# Reading an antibody interface on a Cro/CI family regulator

The starting design is a 228-residue antibody Fv, modelled against a Cro/CI family transcriptional regulator. All the structures and binding effects here come from computation, not measurement.

Target sequence: MKKDRAIELLGGTPKKAAEAMGYRAVQTIYLWPDVLPQATADRVMGVVGRMSKPGKRRRRAQPTTQEHGHA

Starting design: VH: QVQLVQSGAEVKKPGSSVKVSCKASGYTFLEDYMSWVRQAPGQGLEWIGGIDPDQGITNYNAKFQGRVTITVDKSTTTAYMELSSLRSEDTAVYFCARDADLDGKLGMDVWGQGTTVTVSS VL: DIQMTQSPSSLSASVGDRVTITCKASQSISSSLAWYQQKPGKAPKFLIYAASSRASGVPDRFSGSGSGTDFTLTISSLQPEDFATYFCQQWYSSTITFGQGTKLEIK

The predicted pose of the binder on its target:
Amino acid sequence: MKKDRAIELLGGTPKKAAEAMGYRAVQTIYLWPDVLPQATADRVMGVVGRMSKPGKRRRRAQPTTQEHGHA
Amino acid sequence: QVQLVQSGAEVKKPGSSVKVSCKASGYTFLEDYMSWVRQAPGQGLEWIGGIDPDQGITNYNAKFQGRVTITVDKSTTTAYMELSSLRSEDTAVYFCARDADLDGKLGMDVWGQGTTVTVSS
Amino acid sequence: DIQMTQSPSSLSASVGDRVTITCKASQSISSSLAWYQQKPGKAPKFLIYAASSRASGVPDRFSGSGSGTDFTLTISSLQPEDFATYFCQQWYSSTITFGQGTKLEIK
Repeated sequence: MKKDRAIELLGGTPKKAAEAMGYRAVQTIYLWPDVLPQATADRVMGVVGRMSKPGKRRRRAQPTTQEHGHA
Repeated sequence: QVQLVQSGAEVKKPGSSVKVSCKASGYTFLEDYMSWVRQAPGQGLEWIGGIDPDQGITNYNAKFQGRVTITVDKSTTTAYMELSSLRSEDTAVYFCARDADLDGKLGMDVWGQGTTVTVSS
Repeated sequence: DIQMTQSPSSLSASVGDRVTITCKASQSISSSLAWYQQKPGKAPKFLIYAASSRASGVPDRFSGSGSGTDFTLTISSLQPEDFATYFCQQWYSSTITFGQGTKLEIK
């Protein structure tokens, strides 16, 4: 699986992909190799499968964008 | 205030290992990526690698792959960088840096004071 | 890896001068570029992000521009505290890379 394809499936941007994967640091998406390792690709497909199902949950989606923000 | 405080200077022999610590304070440690960057005397900046402290996911510059290990201790909010099989070319100042997410844009906005590692026989 | 090439490698300038430093990427990085200032014996200081946005506390005499492969850092009126080495940095690819640096010295 290519990185660009994974990002597209996960919401179209690195920020959205990080949110979907449950990563707090968006750098993890930016630093993906161009071709994902098999274990990472499998996790992406699992996440994509859950995104299409009713009632999917993610820890951060509930609160707000700025909560902790930070300065 | 956000602060990164690194361990003290090291003098090492070729073939040995060094482990540098970076204690973070003043922010939520698990929220931001931590990078390690080095600078040889009179030279530029070179990214070694980094870690997502929440997930434990590491990324390494291929130049250091196989010799570098980056870890965190969540309970002490401390990152570590260990470089093995040291050579004289590894003589440098080693920095930790918080690689911040500024509304989807990135930047190493806070740096540790640096740790001088000298490799000599 | 994306190579970042800075020009010039060094330059001498006087207080009050307008200074321009360039950074060229070996392939398009869109606007995924930051600039850092480093004084001798100190850690780098975060200066510009996203090619053109000033970091908090950075004076407005510093400005960045560019997109794609060609980027510039401009200091509109050089001050004594601006004599330092400047680095560009990209975060577009799977390996973070820095330019080799531009040393700005007092004339």

Binder residues are marked HC (heavy chain) or LC (light chain), and unmarked residues belong to the target. Numbering runs sequentially along each chain, without an antibody numbering scheme.

The Fv sits mainly on the target's Y23 to L31 stretch, a loop leading into a short helix. CDR-H2 covers the loop, while CDR-H3 meets V26, Q27 and Y30 on the helix and reaches over to K15. LC W91 also rests against Y30, and side chains from both chains surround L31. Each round is compared with the working design, the best one so far.

## Round 1: HC Y33F and HC Q55L

Are HC Y33F and HC Q55L likely to make the binder stickier toward the target?

Result: No, likely less sticky, so the starting design stays.

HC Y33, in CDR-H1, lies against A25, Q27 and L31, while HC Q55, in CDR-H2, grazes G22 and Y23. Both mutations remove polar groups, which may cost hydrogen-bonding opportunities. The variant cannot be placed reliably on the target, and neither change can be singled out.

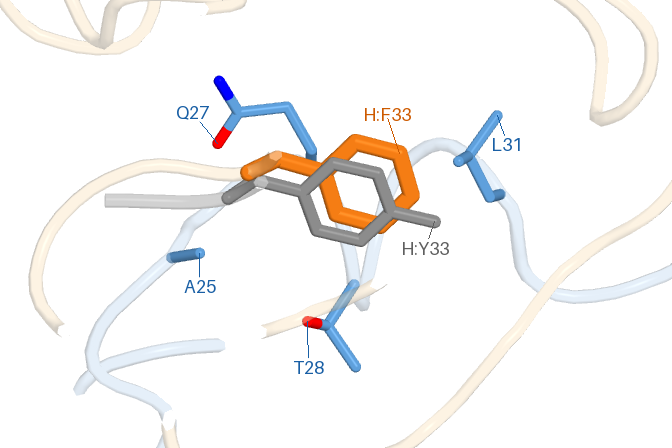
HC Y33F beside target A25, Q27, T28 and L31, with the old side chain gray, the new one orange and the target residues blue. Each close-up shows one of several predicted models, with close polar atoms joined by dashes; some don't hold up in repeat predictions, and the text doesn't count them.

## Round 2: HC L30V and HC D54R

Are HC L30V and HC D54R expected to damage the interface?

Result: Yes, binding likely suffers, and both are dropped.

HC L30, in CDR-H1, only brushes R24, but HC D54, in CDR-H2, forms a salt bridge with it. Arginine would put one positive charge beside another. Repulsion is a plausible cause, though the new pose is uncertain and the smaller valine may contribute.

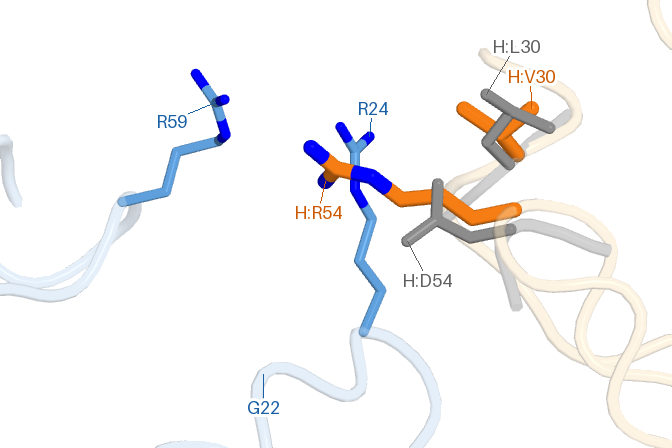
HC D54R and HC L30V, laid onto the earlier pose, with target G22, R24 and R59.

## Round 3: LC S94L

Is the LC S94L variant predicted to bind more weakly than the working design, or more strongly?

Result: More weakly, most likely. Serine stays.

LC S94, in CDR-L3, sits against L31. Leucine might seem a natural partner for another leucine, but the variant has no dependable pose. Perhaps this spot has room only for a small side chain.

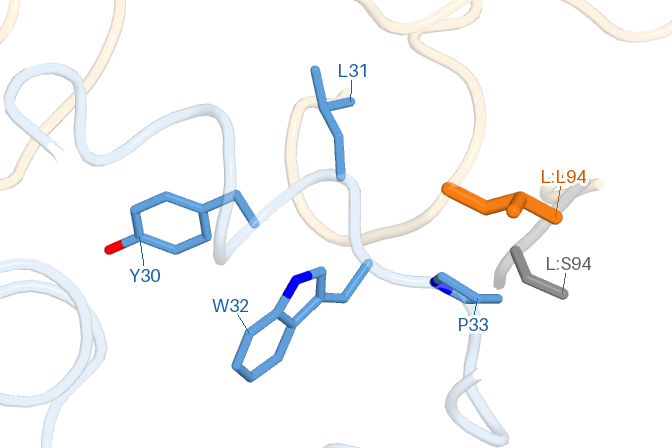
LC S94L with target Y30, L31, W32 and P33.

## Round 4: HC D52I and HC D99S

Should the pairing of HC D52I and HC D99S be avoided?

Result: Yes, predicted binding drops sharply, and the pair is set aside.

HC D52, in CDR-H2, rests on A25. HC D99, in CDR-H3, lies against Q27 and hydrogen-bonds to it through its own backbone. A branched, greasy isoleucine may suit the target loop poorly, or serine may offer Q27 too little surface. With two changes and no trustworthy pose, the cause stays open.

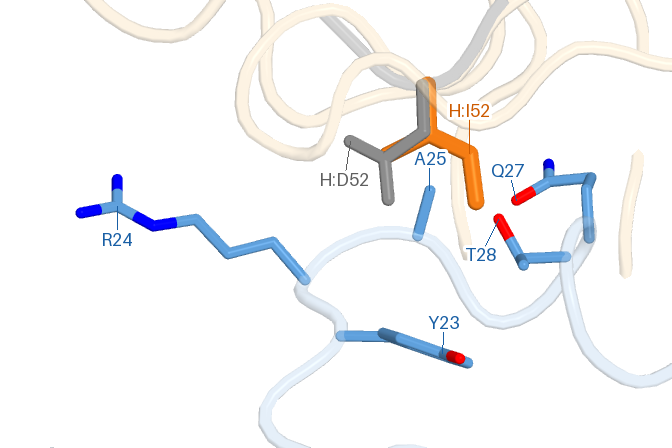
HC D52I, laid onto the earlier pose, with target Y23, R24, A25, Q27 and T28.

## Round 5: HC D52W

How would you describe the impact of HC D52W on binding?

Result: Strongly negative, most likely. Aspartate stays.

This time HC D52 changes alone, trading a short acid next to A25 for the largest side chain available. No convincing pose emerges. Crowding against the target loop is a reasonable inference, although losing the polar group could matter too.

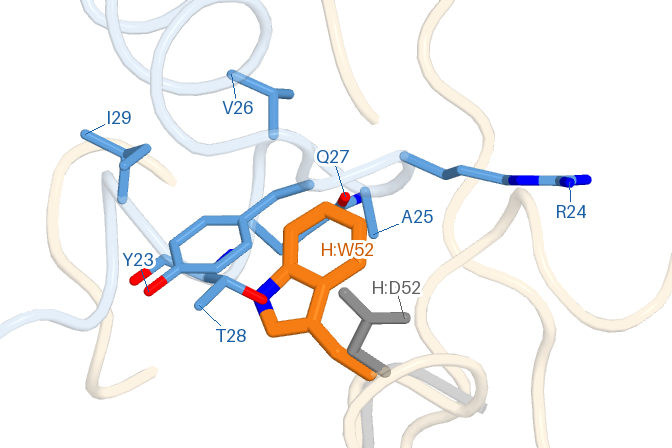
HC D52W, laid onto the earlier pose, with target Y23 through I29.

## Round 6: HC Q55E and LC I96L

Are HC Q55E and LC I96L likely to make the binder stickier?

Result: No, binding is likely about the same, and neither is carried forward.

HC E55 settles against Y23, which glutamine only grazes. In CDR-L3, LC L96 meets L31 just as isoleucine does. Meanwhile, HC Y33 and HC D52 lose their contacts with A25, so gains and losses may cancel.

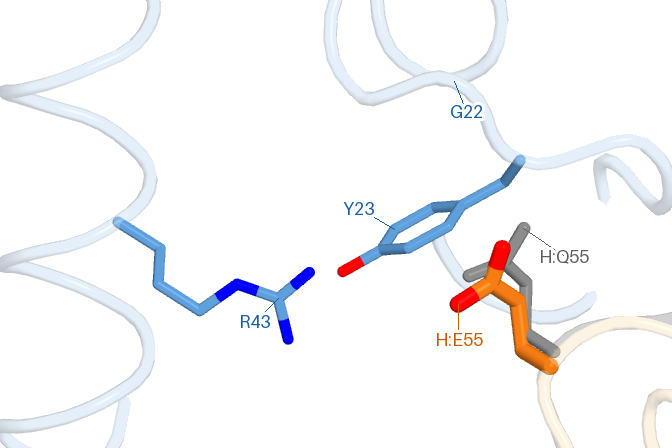
HC Q55E with target G22, Y23 and R43.

## Round 7: HC D101E

Is HC D101E expected to damage the interface?

Result: No, it likely benefits binding, and it joins the working design.

HC D101, in CDR-H3, touches V26 and forms a salt bridge with K15. Glutamate, one carbon longer, keeps the V26 contact but lacks that bridge in this model. Elsewhere, R24 switches its salt bridge from HC D54 to HC E31, HC D52 moves from A25 to T28, and HC Y33 leaves A25. The local contacts do not explain the gain, which may come from this wider rearrangement.

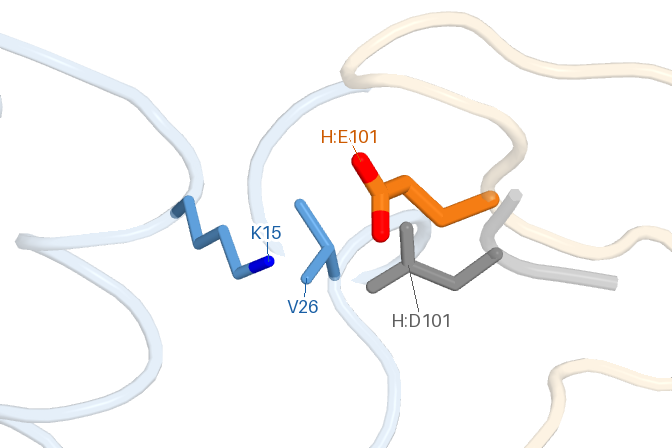
HC D101E with target K15 and V26.

## Round 8: HC Y33N and HC D54T

Would a variant with HC Y33N and HC D54T be expected to bind more weakly than the working design, or more strongly?

Result: Far more weakly, most likely, so neither is kept.

HC N33 still touches Q27 and hydrogen-bonds to its backbone, but gives up tyrosine's contact with L31. HC T54 loses hold of R24. The pose shifts: HC N59 reaches P33 and LC S94 hydrogen-bonds to K3 and the W32 backbone, while HC I57 leaves T28 and LC I96 leaves L31. The new hydrogen bonds apparently cannot repay the lost packing.

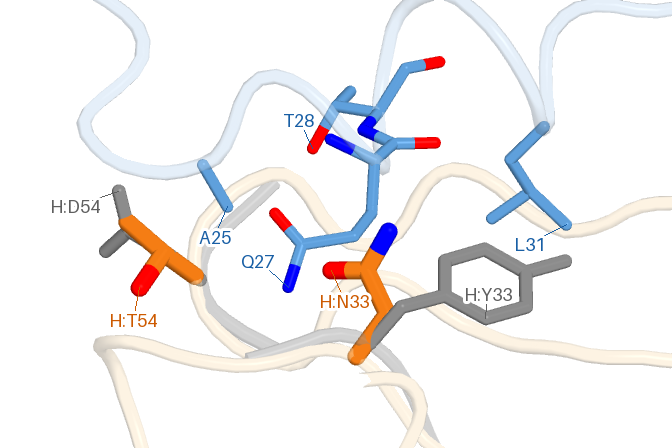
HC Y33N and HC D54T, with the old binder laid onto the new pose, beside target A25, Q27, T28 and L31.

## Round 9: HC D32Y

Should HC D32Y be avoided?

Result: Not necessarily; it is predicted to be neutral. The working design is unchanged.

HC D32, in CDR-H1, hardly reaches A25, and tyrosine only skims A25 and Q27. The position seems peripheral enough to accept a large ring without gaining much from it.

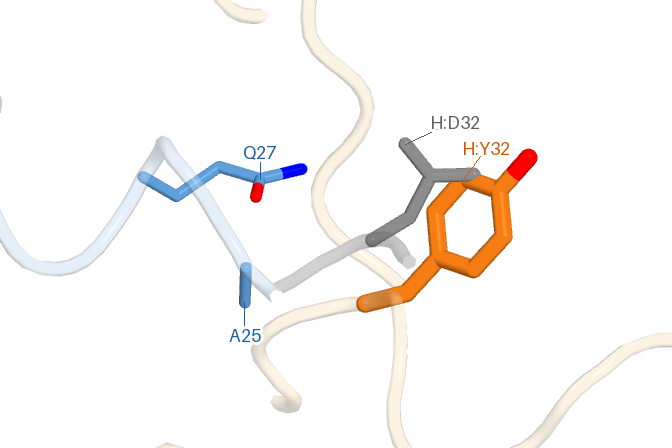
HC D32Y with target A25 and Q27.

## Round 10: HC D32Y and LC I96L

How would you describe the combined impact of HC D32Y and LC I96L on binding?

Result: Positive, most likely. Both enter the working design.

HC Y32 again skims A25 and Q27, and LC L96 retains the L31 contact. The additions appear elsewhere, with HC E31 lying against R24 and HC E101 against Y30. Since HC D32Y alone is neutral, leucine appears to help in this setting, perhaps because its different branching adjusts the fit. Whether it needs the tyrosine is unclear.

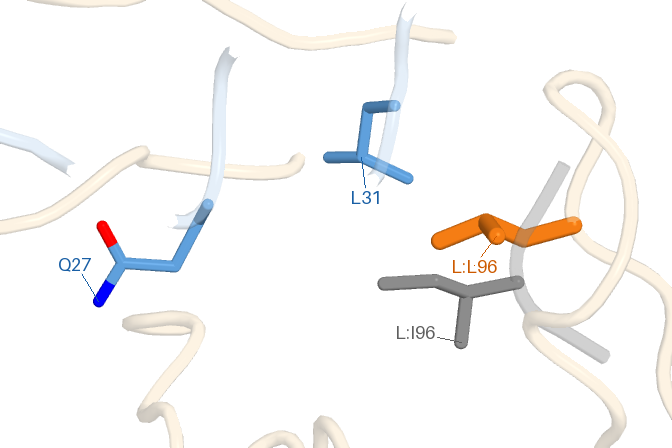
LC I96L with target Q27 and L31.

## Round 11: HC Q55D

Is HC Q55D likely to make the binder stickier?

Result: No, likely much less sticky. Glutamine stays.

In the current working design, HC Q55 is well engaged: it rests on Y23 and hydrogen-bonds to R43 and the G22 backbone. Aspartate might look attractive near an arginine, but it is shorter and lacks glutamine's hydrogen-bond donor. Lost reach may be the problem, though the variant's pose is too uncertain to tell.

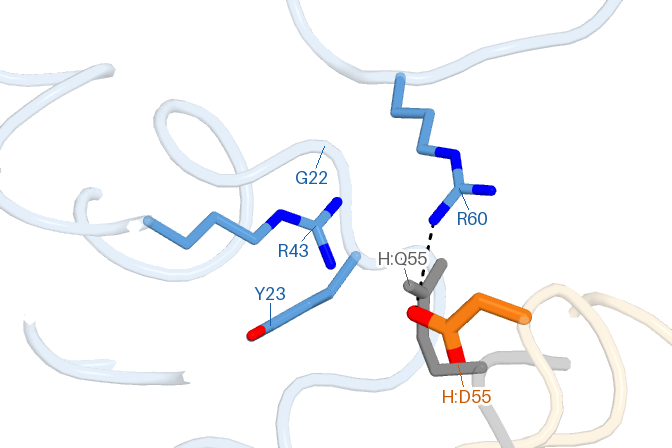
HC Q55D with target G22, Y23, R43 and R60.

## Round 12: HC Q55G

Is HC Q55G predicted to damage the interface?

Result: Yes, binding likely suffers badly, and the mutation is dropped.

Glycine removes the side chain that meets G22, Y23 and R43, and may loosen CDR-H2. Again there is no reliable pose. A need for both length and polarity would fit all four substitutions here, although leucine and glutamate each come with a second mutation on an earlier design.

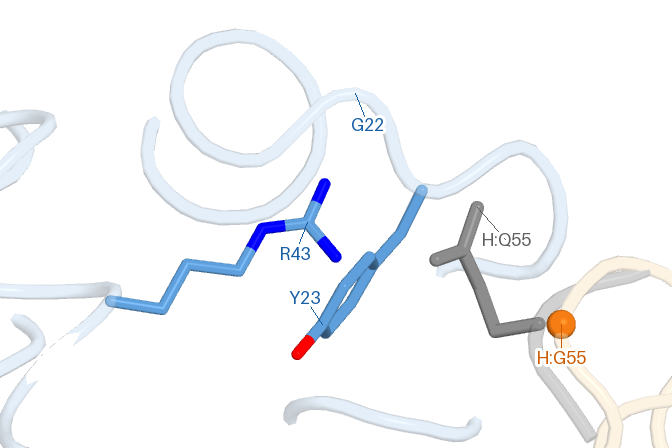
HC Q55G, laid onto the earlier pose, with target G22, Y23 and R43.

## Round 13: HC D99L

Is the HC D99L variant predicted to bind more weakly than the working design, or more strongly?

Result: More strongly, most likely. It becomes the working design.

By now, HC D99 offers only its backbone hydrogen bond to Q27. Leucine preserves that bond and adds packing against Q27 and L31. The pose shifts, and HC L106 gives up a contact with L31. A nonpolar side chain plausibly suits this spot because it covers the helix without the cost of burying a charge.

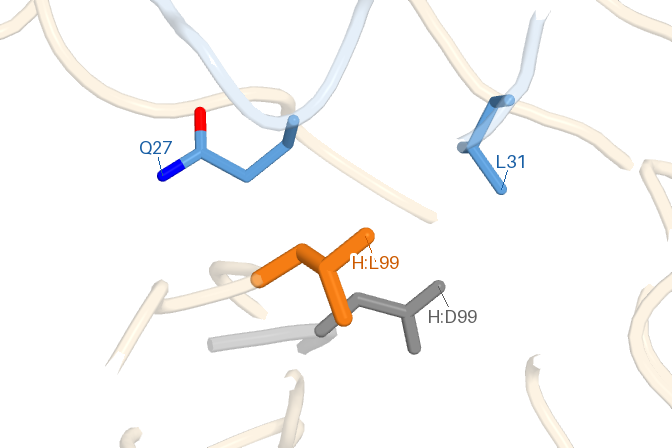
HC D99L with target Q27 and L31.

## Round 14: LC L96I

Should LC L96I be avoided?

Result: Not necessarily; predicted binding is about equal. Leucine remains.

Restoring isoleucine keeps the L31 contact. As the pose shifts, HC L106 regains L31, while HC G104 loses its backbone hydrogen bond to Y30. The trade looks even, suggesting that any advantage of leucine depends on its surroundings.

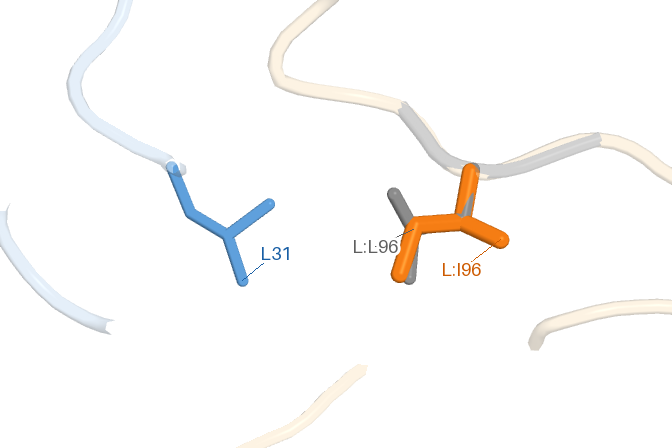
LC L96I, with the old binder laid onto the new pose, beside target L31.

## Round 15: HC L106A

How would you describe the impact of HC L106A on binding?

Result: Negative, most likely, so leucine is kept.

HC L106, in CDR-H3, leans on Y30, whereas alanine makes no lasting target contact. The pose shifts and HC E101 gains a hydrogen bond to Y30, but that seems a poor substitute for nonpolar contact with the aromatic residue.

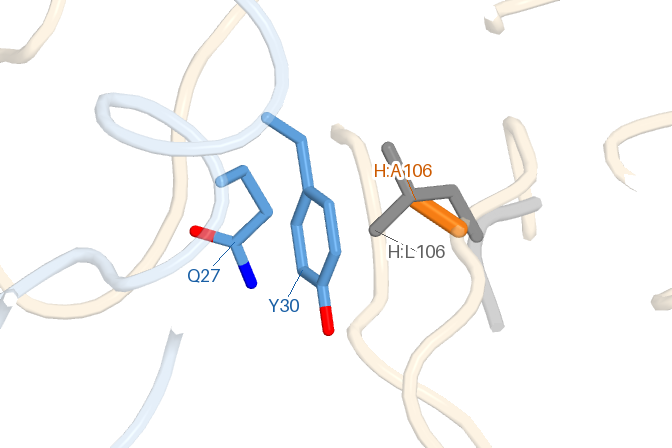
HC L106A with target Q27 and Y30.

## The best design

The round 13 variant is the overall best, with predicted binding far better than the start. It carries HC D32Y, HC D99L, HC D101E and LC I96L.

Final design: VH: QVQLVQSGAEVKKPGSSVKVSCKASGYTFLEYYMSWVRQAPGQGLEWIGGIDPDQGITNYNAKFQGRVTITVDKSTTTAYMELSSLRSEDTAVYFCARLAELDGKLGMDVWGQGTTVTVSS VL: DIQMTQSPSSLSASVGDRVTITCKASQSISSSLAWYQQKPGKAPKFLIYAASSRASGVPDRFSGSGSGTDFTLTISSLQPEDFATYFCQQWYSSTLTFGQGTKLEIK

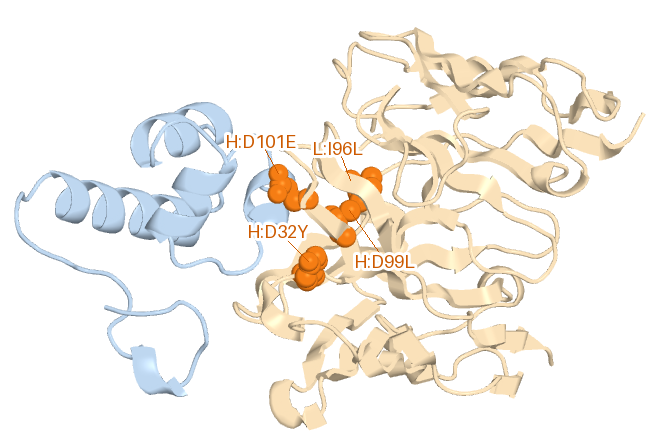
The whole final complex, with the target pale blue, the binder pale orange and side chains that differ from the start as orange spheres.

## What this target wants

On the helix, the predictions favor substantial nonpolar and aromatic side chains. HC Y33 and HC L99 cover Q27 and L31, HC L106 and LC W91 meet Y30, and either leucine or isoleucine serves at LC 96. The longer acid is preferred at HC 101, where it touches V26, Q27 and Y30 and, in the final model, forms a salt bridge with K15.

Around the loop, they favor polar groups of suitable length: HC E31 pairing with R24, a compact HC D52 hydrogen-bonding to T28, and HC Q55 reaching G22 and Y23.

They disfavor bulk at HC 52 or LC 94 and shortening HC 55 or HC 106. Replacing HC Y33 or putting a positive charge opposite R24 also looks risky, though that evidence comes only from paired mutations.